Side-chain changes in a minibinder against PqqD

The target is pyrroloquinoline quinone biosynthesis protein PqqD.

Target sequence: MEELNTRLAQCYKKDDQLVSREIAGELILVPIRAHANELDSIFTLNETGAWIWEQLDGEKSLAEICSGLVSEFEVNTETAEQDLLEIIQNLEAIQAVVKV

Starting binder: SDFRVPLGVNPEDLVNLLLSDLSDEEVERRLYRMLRNFSLEEARRIIEEARRNGYRVEIEPVRDGDDELLRVRIYPPNGSFGLYQYFFYVRIQ

Structure prediction before any mutation:
């Protein structure tokens, strides 16, 4: 299992096989998979999640994003780290992001 | 996860809608109509199955003109706040 510091040093970028659109303050994410006959999932991100999503440029580390999250939303560091890692894990599981 | 919801949505139609030049309000209205393919009985069964599989379910009443609807949001078992896996609507009147 990776250490926390090693995980936070990682950089992620958005996958290009997704369509996204912000509607009423929520970001809607839809996978574009060639072999899907019908969608089995439509994902959305709230304001905080959408902010994180916009930071995933392949250049910023998760540590840098976490620092921004703490300052932007006035949450404590431990909560920010836990939430960020959880969101990244979930986005990775649906192939919305790719580790760089 | 083993839990799935067959939304009954044509992926090409949904992608085209999200990429469209329509206003956000119009896109939301069309999403709403696209995502109400379940009867109340079917929605109840889907919600029960989601909860059995550890998913969190939020249900919100909404209105579209004269239609009264429930918006169902289903979050993954280890989901972070801000990410959910399914949403759909079910007409109650």
């Amino acid at each position: 299992m990776e250490e926390l510091n090693t995980r936070l040093a990682q950089c992620y970028k958005k996958d290009d096989q997704l369509v996204s659109r912000e509607i009423a303050g929520e970001l809607i994410l839809v996978p574009i998979r060639a072999h899907a006959n019908e969608l089995d999932s439509i994902f959305t991100l709230n304001e905080t999640g959408a902010w994180i999503w916009e930071q995933l440029d392949g250049e910023k580390s998760l540590a840098e994003i976490c620092s921004g999250l703490v300052s932007e939303f006035e949450v404590n560091t431990e909560t920010a780290e836990q939430d960020l890692l959880e969101i990244i894990q979930n986005l990775e599981a649906i192939q919305a992001v790719v580790k760089v | 996860s083993d839990f799935r919801v067959p939304l009954g949505v044509n992926p090409e139609d949904l992608v085209n809608l999200l990429l469209s030049d329509l206003s956000d309000e119009e896109v939301e209205r069309r999403l709403y109509r696209m995502l109400r393919n379940f009867s109340l009985e079917e929605a109840r069964r889907i919600i029960e199955e989601a909860r059995r599989n550890g998913y969190r379910v939020e249900i919100e009443p909404v209105r579209d003109g004269d239609d009264e609807l429930l918006r169902v949001r289903i979050y993954p078992p280890n989901g972070s706040f801000g990410l959910y896996q399914y949403f759909f609507y079910v007409r109650i009147q």

All structures and all effects on binding described here come from prediction, not from measurement.

1. F87W, in the binder's third strand, is predicted to leave binding about the same. Phenylalanine lies against the target's I42 and T44, whereas tryptophan rests on target I28, and binder Q85 loses its hydrogen bond to target S41. The larger ring appears to trade one patch of contact for another. The starting design remains the template, the best design so far and the one from which the next mutant is made.

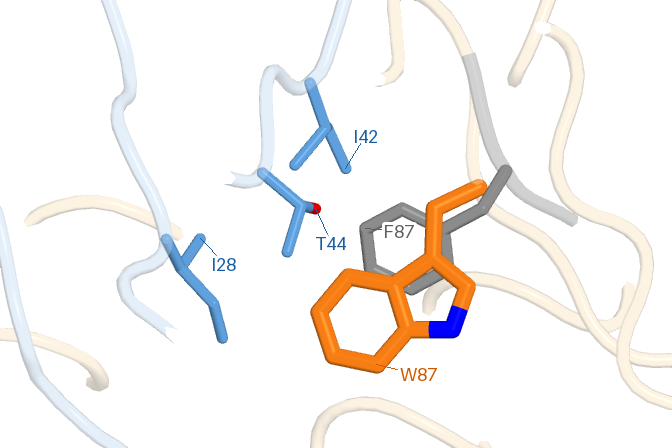
F87W, with the old side chain in gray, the new one in orange, and target residues I28, I42 and T44 in blue. In every panel, a dashed line is a polar contact in that particular model; the text follows the consensus of the predictions, so the two can differ.

2. F87Y makes no appreciable difference to predicted binding. Tyrosine only grazes the target's I42 and gives up the packing on target T44. Among the shifts elsewhere, binder L83 reaches target L91 and binder Q85 again loses its bond to target S41. Close packing by the ring at position 87 thus seems dispensable, and the template is unchanged.

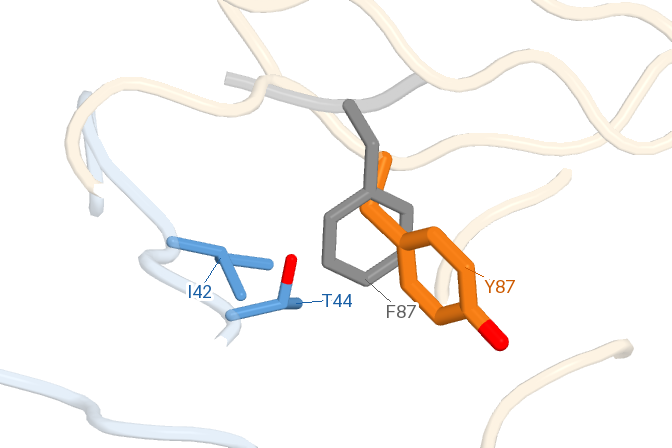
F87Y beside target residues I42 and T44.

3. E28R+F87H is predicted to improve binding. In the second helix, arginine packs against the target's I23 as glutamate did, despite the reversal of charge. Histidine keeps the contact with target T44 and adds a hydrogen bond to it, a natural pairing of a polar ring with a polar residue. Binder L31 also gains contact with target I28, while binder D24 leaves target I23. Since neither change is tested alone, the credit cannot be assigned. Both enter the template.

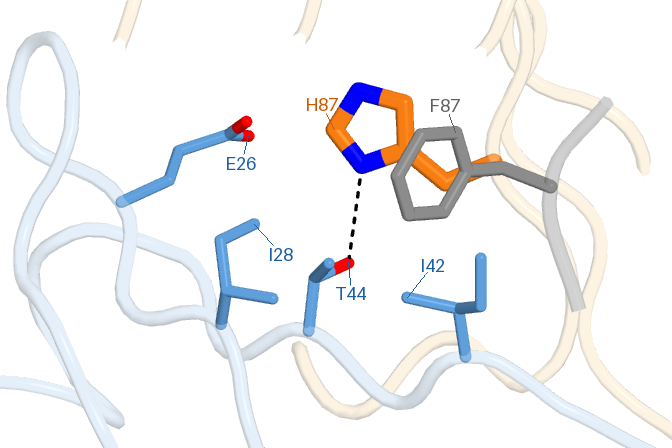
F87H with target residues E26, I28, I42 and T44.

4. With R73L, in the second strand, predicted binding is essentially unaltered. Arginine forms a salt bridge with the target's E26, and leucine finds no lasting partner. The loss may be cushioned by binder R71, which also pairs with that glutamate in the template, or offset by new contacts such as a backbone hydrogen bond between binder V9 and target L39. The template keeps R73.

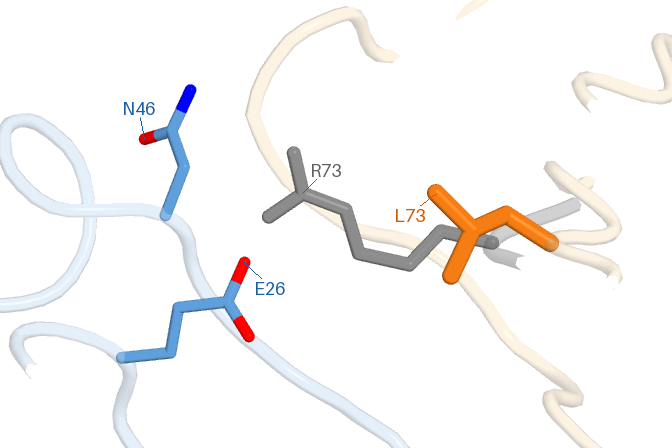
R73L with target residues E26 and N46.

5. R71K, in the same strand, is predicted to improve binding. Lysine makes a salt bridge with the target's E26, just as arginine did. The differences appear in the third strand, where binder Y84 now packs against that glutamate and binder Q85 against target S41. A smaller cationic group may leave the strand more room to settle, although the contacts at position 71 do not themselves explain the gain. K71 is carried forward.

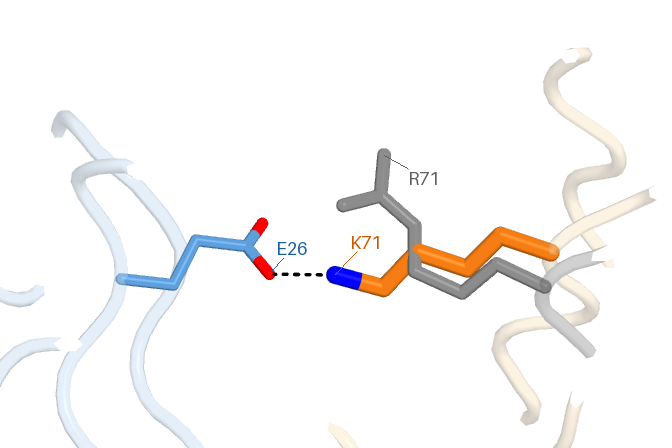
R71K and target residue E26.

6. P11R, in the first helix, is predicted to be roughly neutral for binding. Proline sits against the target loop at N37, E38 and L39. Arginine keeps the contact with target L39, touches target A34 and donates a hydrogen bond to the backbone of target P31. The new bond plausibly does no more than repay the lost packing and the cost of ordering a flexible side chain. Proline stays.

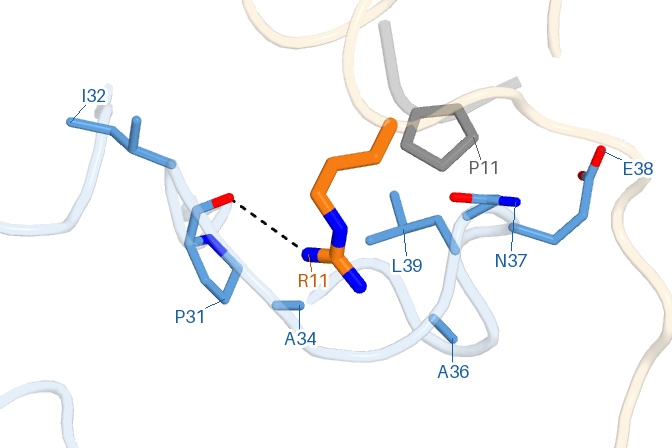
P11R among target residues P31, I32, A34, A36, N37, E38 and L39.

7. V9Q, in the loop before the first helix, is predicted to impair binding. Both residues make a backbone-to-backbone hydrogen bond with the target's L39, but only valine also packs against target I42. A compact, branched hydrocarbon probably suits these nonpolar neighbors better than a long amide does. Binder L31 and L83 lose some packing as well, and the mutant is set aside.

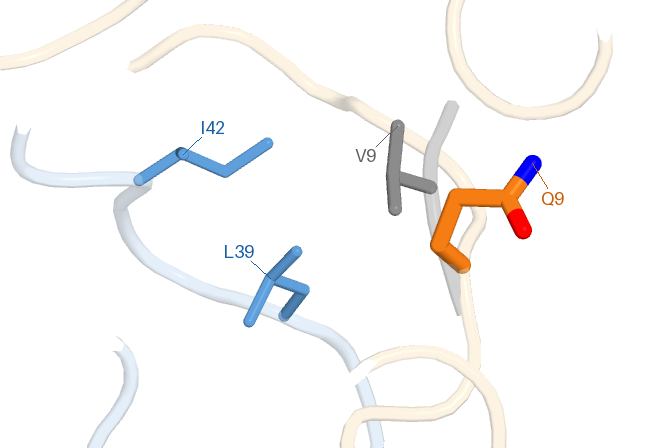
V9Q with target residues L39 and I42.

8. L14S is predicted to impair binding severely. In the template, this leucine extends from the first helix onto the target's V30 and I42. With serine, the binder cannot be placed on the target with confidence, so no new contacts can be described. The likely inference is that leucine supplies hydrophobic burial that a small hydroxyl side chain cannot replace. L14 is retained.

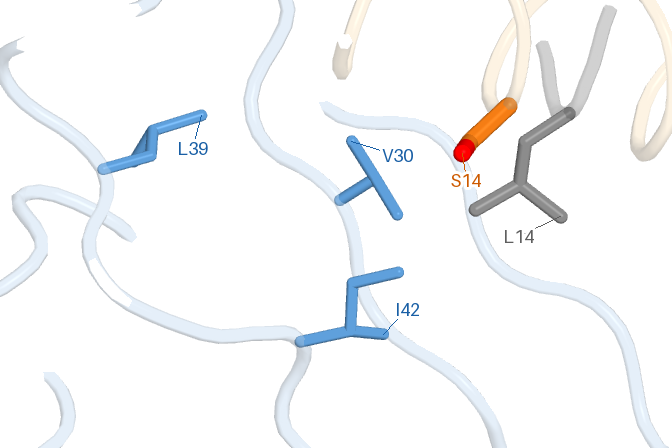
L14S with target residues V30, L39 and I42.

9. G79F, in the loop leading into the third strand, is predicted to improve binding. Glycine makes only glancing contact with the target's E86. Phenylalanine reaches N90 and I94 on a target helix, and the adjacent binder S80 gains a backbone hydrogen bond to target N90. Covering this helical surface apparently outweighs some packing lost by binder F81 and L83. The mutant becomes the template.

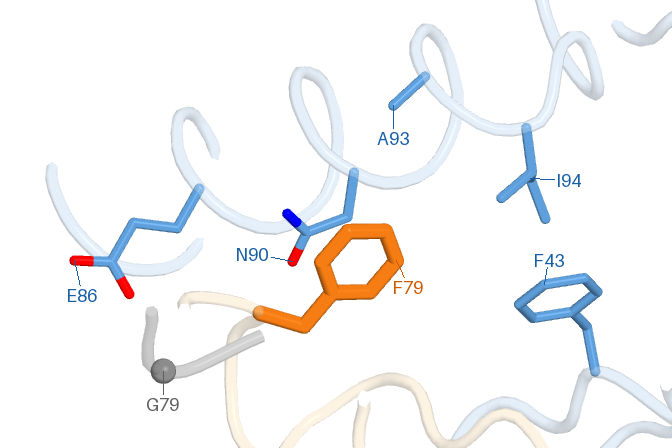
G79F with target residues F43, E86, N90, A93 and I94.

10. The change F79M is predicted to impair binding. Methionine still lies against the target's N90 but no longer against its I94, and the backbone hydrogen bond of binder S80 moves from target N90 to target E86. Hydrophobicity alone seems insufficient here, perhaps because a flexible chain covers the helix less well than a broad ring. The template keeps phenylalanine.

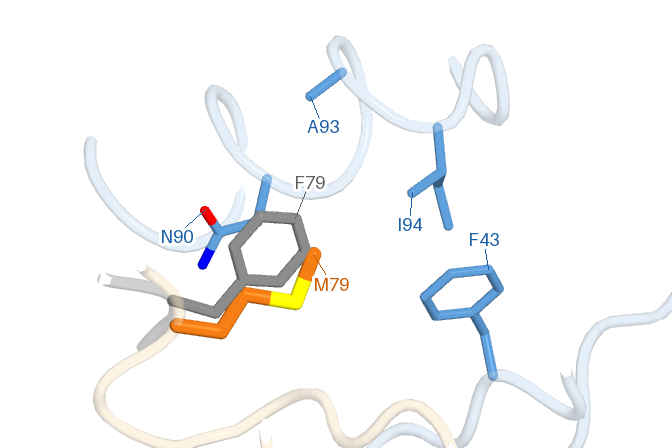
F79M with target residues F43, N90, A93 and I94.

11. Together, V9F+L17H are predicted to impair binding greatly. Phenylalanine loses the backbone hydrogen bond that valine made with the target's L39 and merely brushes target I42. Position 17, in the first helix, scarcely meets target R21 as either leucine or histidine. The binder shifts on the target, and its R4 loses a salt bridge with target D40. The contacts suggest that the ring is too bulky for position 9, but histidine could also disturb the helix, and the two effects cannot be separated. Neither change is kept.

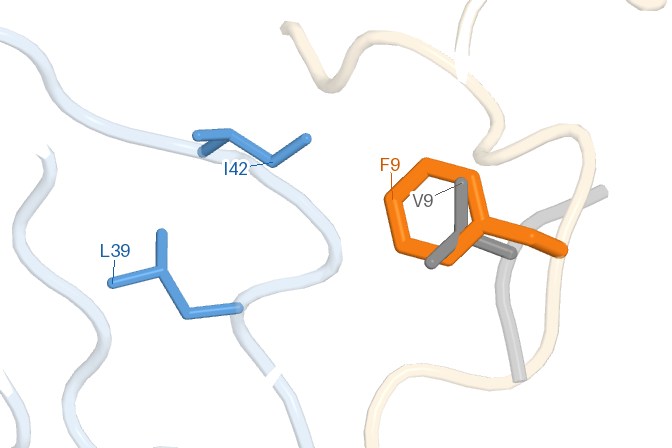
V9F beside target residues L39 and I42.

12. V9A is predicted to impair binding sharply. The backbone hydrogen bond to the target's L39 disappears, and alanine holds no steady contact. The effect spreads along the binder, with G8 losing a backbone hydrogen bond to target E38 and P11 leaving target A34 and N37. Alanine has the same backbone groups as valine, so the branched side chain presumably helps hold them in position. Valine remains.

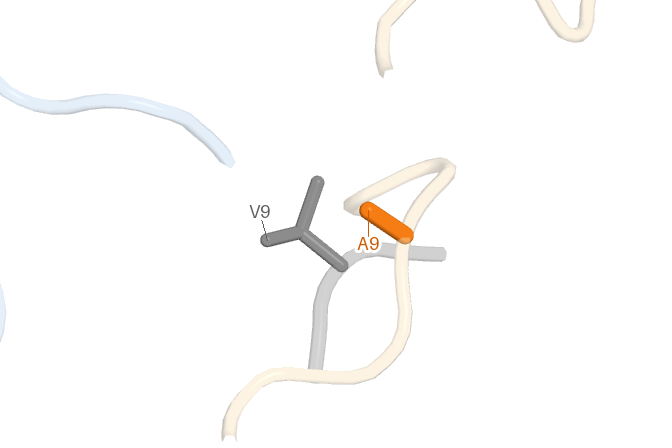
V9A, with the old binder superimposed on the new pose and no target residue near enough to be drawn.

13. L31K, in the second helix, is predicted to impair binding by a wide margin. Leucine spans the target's I23 and I28, while lysine touches only the latter. The binder moves, and its G8 and V9 lose their backbone hydrogen bonds to the target loop. The methylene groups of lysine can mimic some of the packing, but its charge is probably costly beside these isoleucines. The change is discarded.

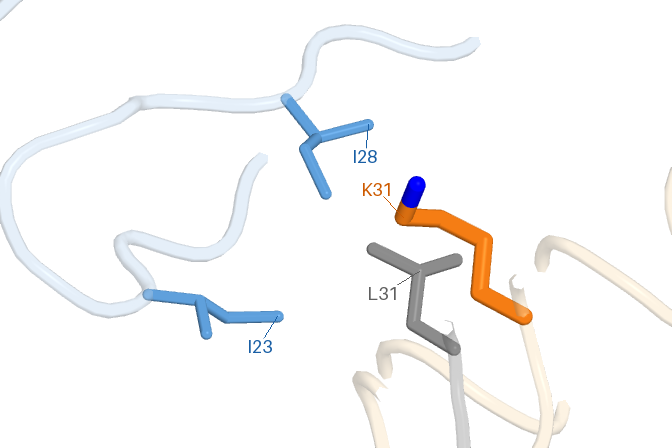
L31K with target residues I23 and I28.

14. L18N+S20Y is predicted to impair binding heavily. In the template, binder L18 in the first helix packs against the target's V19, R21, I28 and V30, and both it and binder S20 in the following loop make backbone hydrogen bonds to target R21. Asparagine keeps none of this, and tyrosine only skims the target from L18 to R21 as the binder changes position. Removal of a well-buried leucine is a plausible cause, though the tyrosine may contribute. The template stands.

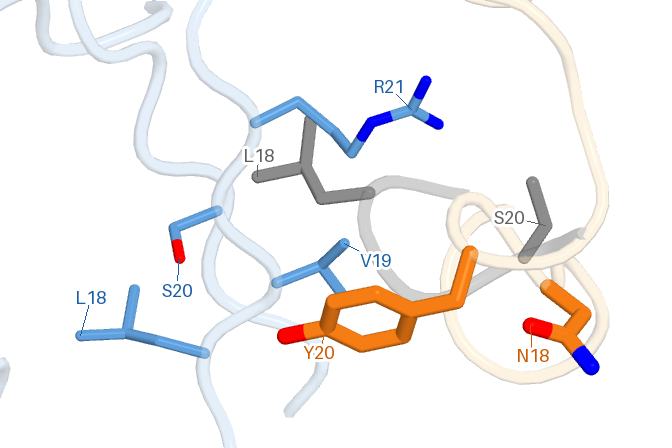
Binder changes L18N+S20Y with the target's L18, V19, S20 and R21, the old binder overlaid on the new pose.

15. L83D, in the third strand, is predicted to impair binding strongly. Leucine nestles among F43, T44 and L45 of a target strand and N90 of the target helix. Aspartate leaves all of these and touches target I87 instead, and even the backbone hydrogen bonds of binder G8 and V9 are lost. A carboxylate would have to shed water to enter this largely nonpolar site, which likely explains its displacement. Leucine is kept.

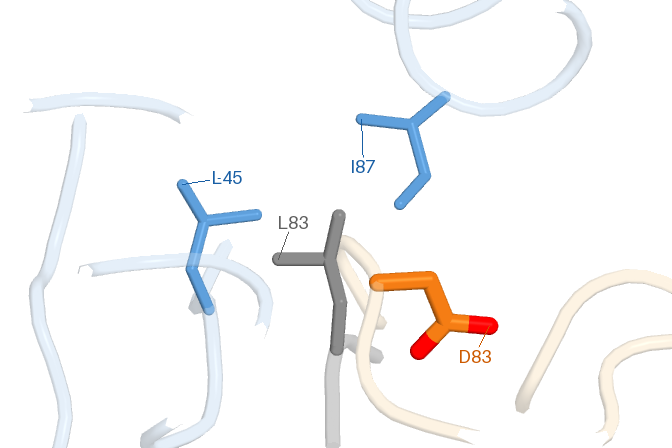
L83D with target residues L45 and I87, the old binder overlaid on the new pose.

16. For S20Q+F79Y, the prediction is greatly impaired binding. Glutamine preserves the backbone hydrogen bond to the target's R21. Tyrosine, however, leaves target N90 and I94 and is only just in reach of target D83, while binder G8 and V9 again lose their backbone bonds. The added hydroxyl may be unwelcome where the phenyl ring sat, but the glutamine cannot be cleared of a role. Both changes are dropped.

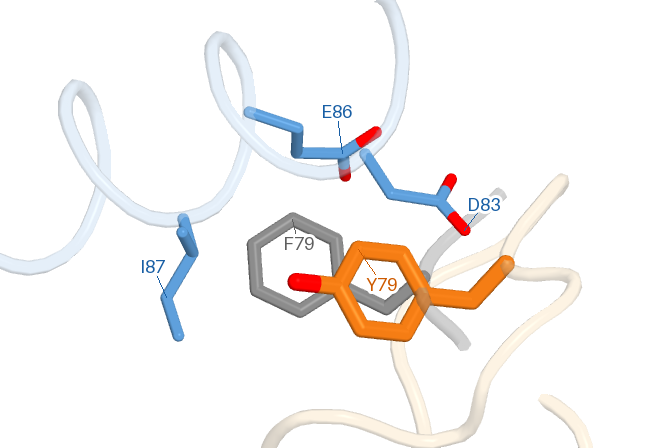
F79Y with target residues D83, E86 and I87, the old binder superimposed on the new pose.

17. F79L is predicted to impair binding. Like methionine, leucine retains contact with the target's N90 and misses its I94, and binder L83 also loses its packing against target T44. A second aliphatic residue falling short in the same way suggests that the value of phenylalanine lies in its reach along the helix. F79 stays in the template.

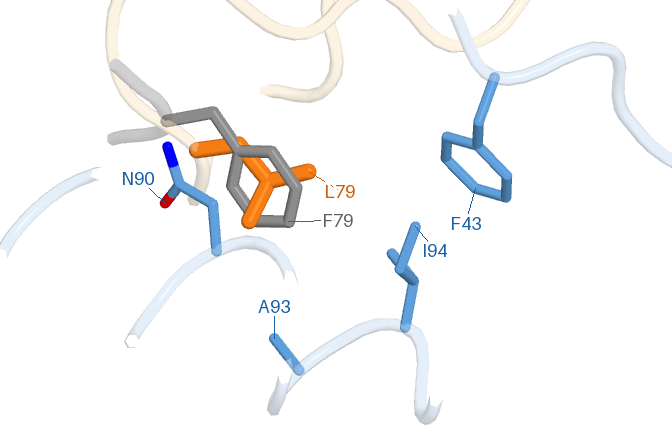
F79L with target residues F43, N90, A93 and I94.

18. L7Y, in the loop near the binder's amino terminus, is predicted to improve binding. Leucine touches only the target's I42, whereas tyrosine also covers target L39 and D40. Binder V9 gains packing against target L39, although binder G8 loses its backbone bond to target E38. A broad ring with a polar tip seems well matched to this mixed nonpolar and charged surface. Y7 joins the template.

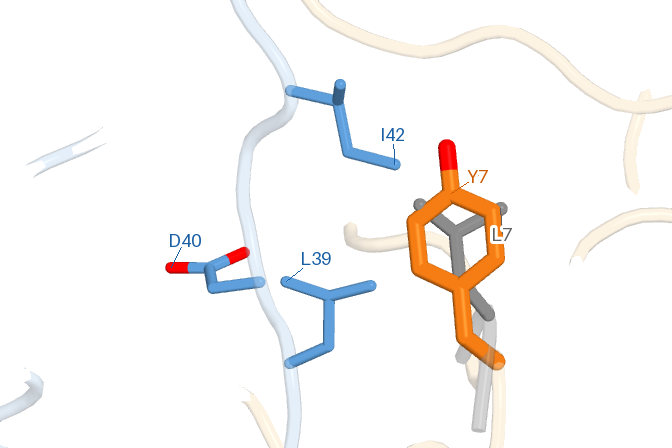
L7Y with target residues L39, D40 and I42.

19. F79Q is predicted to impair binding. In this template, phenylalanine lies across the target's N90, A93 and I94. Glutamine hardly reaches target N90, and binder S80 loses its backbone hydrogen bond to that residue. As with methionine and leucine, the decline accompanies lost contact with target I94, and an amide appears a poor substitute on this surface. The change is not adopted.

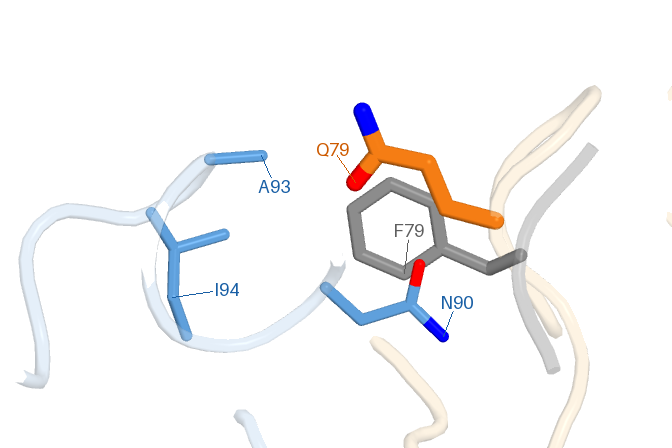
F79Q with target residues N90, A93 and I94.

The best design overall is mutant 18, which carries L7Y+E28R+R71K+G79F+F87H. It is predicted to bind far better than the starting binder, and its interface is modelled with confidence.

Final binder: SDFRVPYGVNPEDLVNLLLSDLSDEEVRRRLYRMLRNFSLEEARRIIEEARRNGYRVEIEPVRDGDDELLKVRIYPPNFSFGLYQYHFYVRIQ

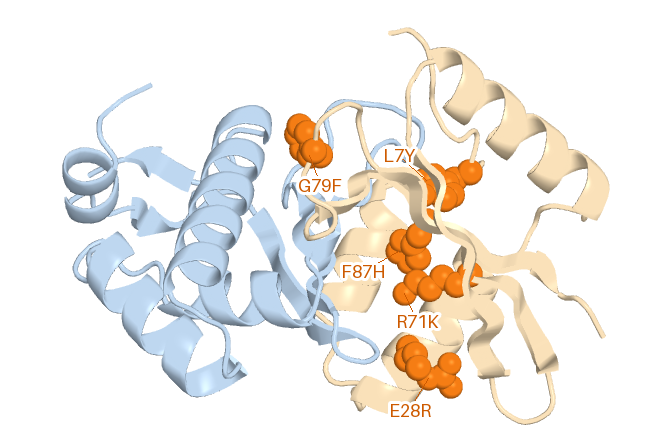
The whole final complex, with the target in pale blue, the binder in pale orange, and the side chains that differ from the start as orange spheres.

The predictions favor a binder that pairs its third strand with the target's backbone from I42 to N46 and surrounds this pairing with fitted hydrophobic side chains. Leucine suits binder position 14 against target L39 and I42, position 31 against target I23 and I28, and position 83 against target F43 and L45. It probably also suits position 18, against target V19 and V30, although that evidence comes from a double mutant. Binder position 9 favors valine, which appears to support the backbone bond to target L39. Aromatic rings extend the interface from the binder's loops, with tyrosine at 7 covering target L39, D40 and I42, and phenylalanine at 79 reaching along the target helix to I94.

Among the binder's polar contacts, lysine is favored over arginine at position 71, opposite target E26, while R28 and H87 are supported only as a pair. Binder positions 11, 73 and 87 tolerate the single changes tried. The predictions argue against polar or charged residues in place of the binder's leucines at 14, 31 and 83, and probably 18, against a smaller, more polar or possibly bulkier residue at 9, and against any side chain at 79 that gives up contact with the target's I94.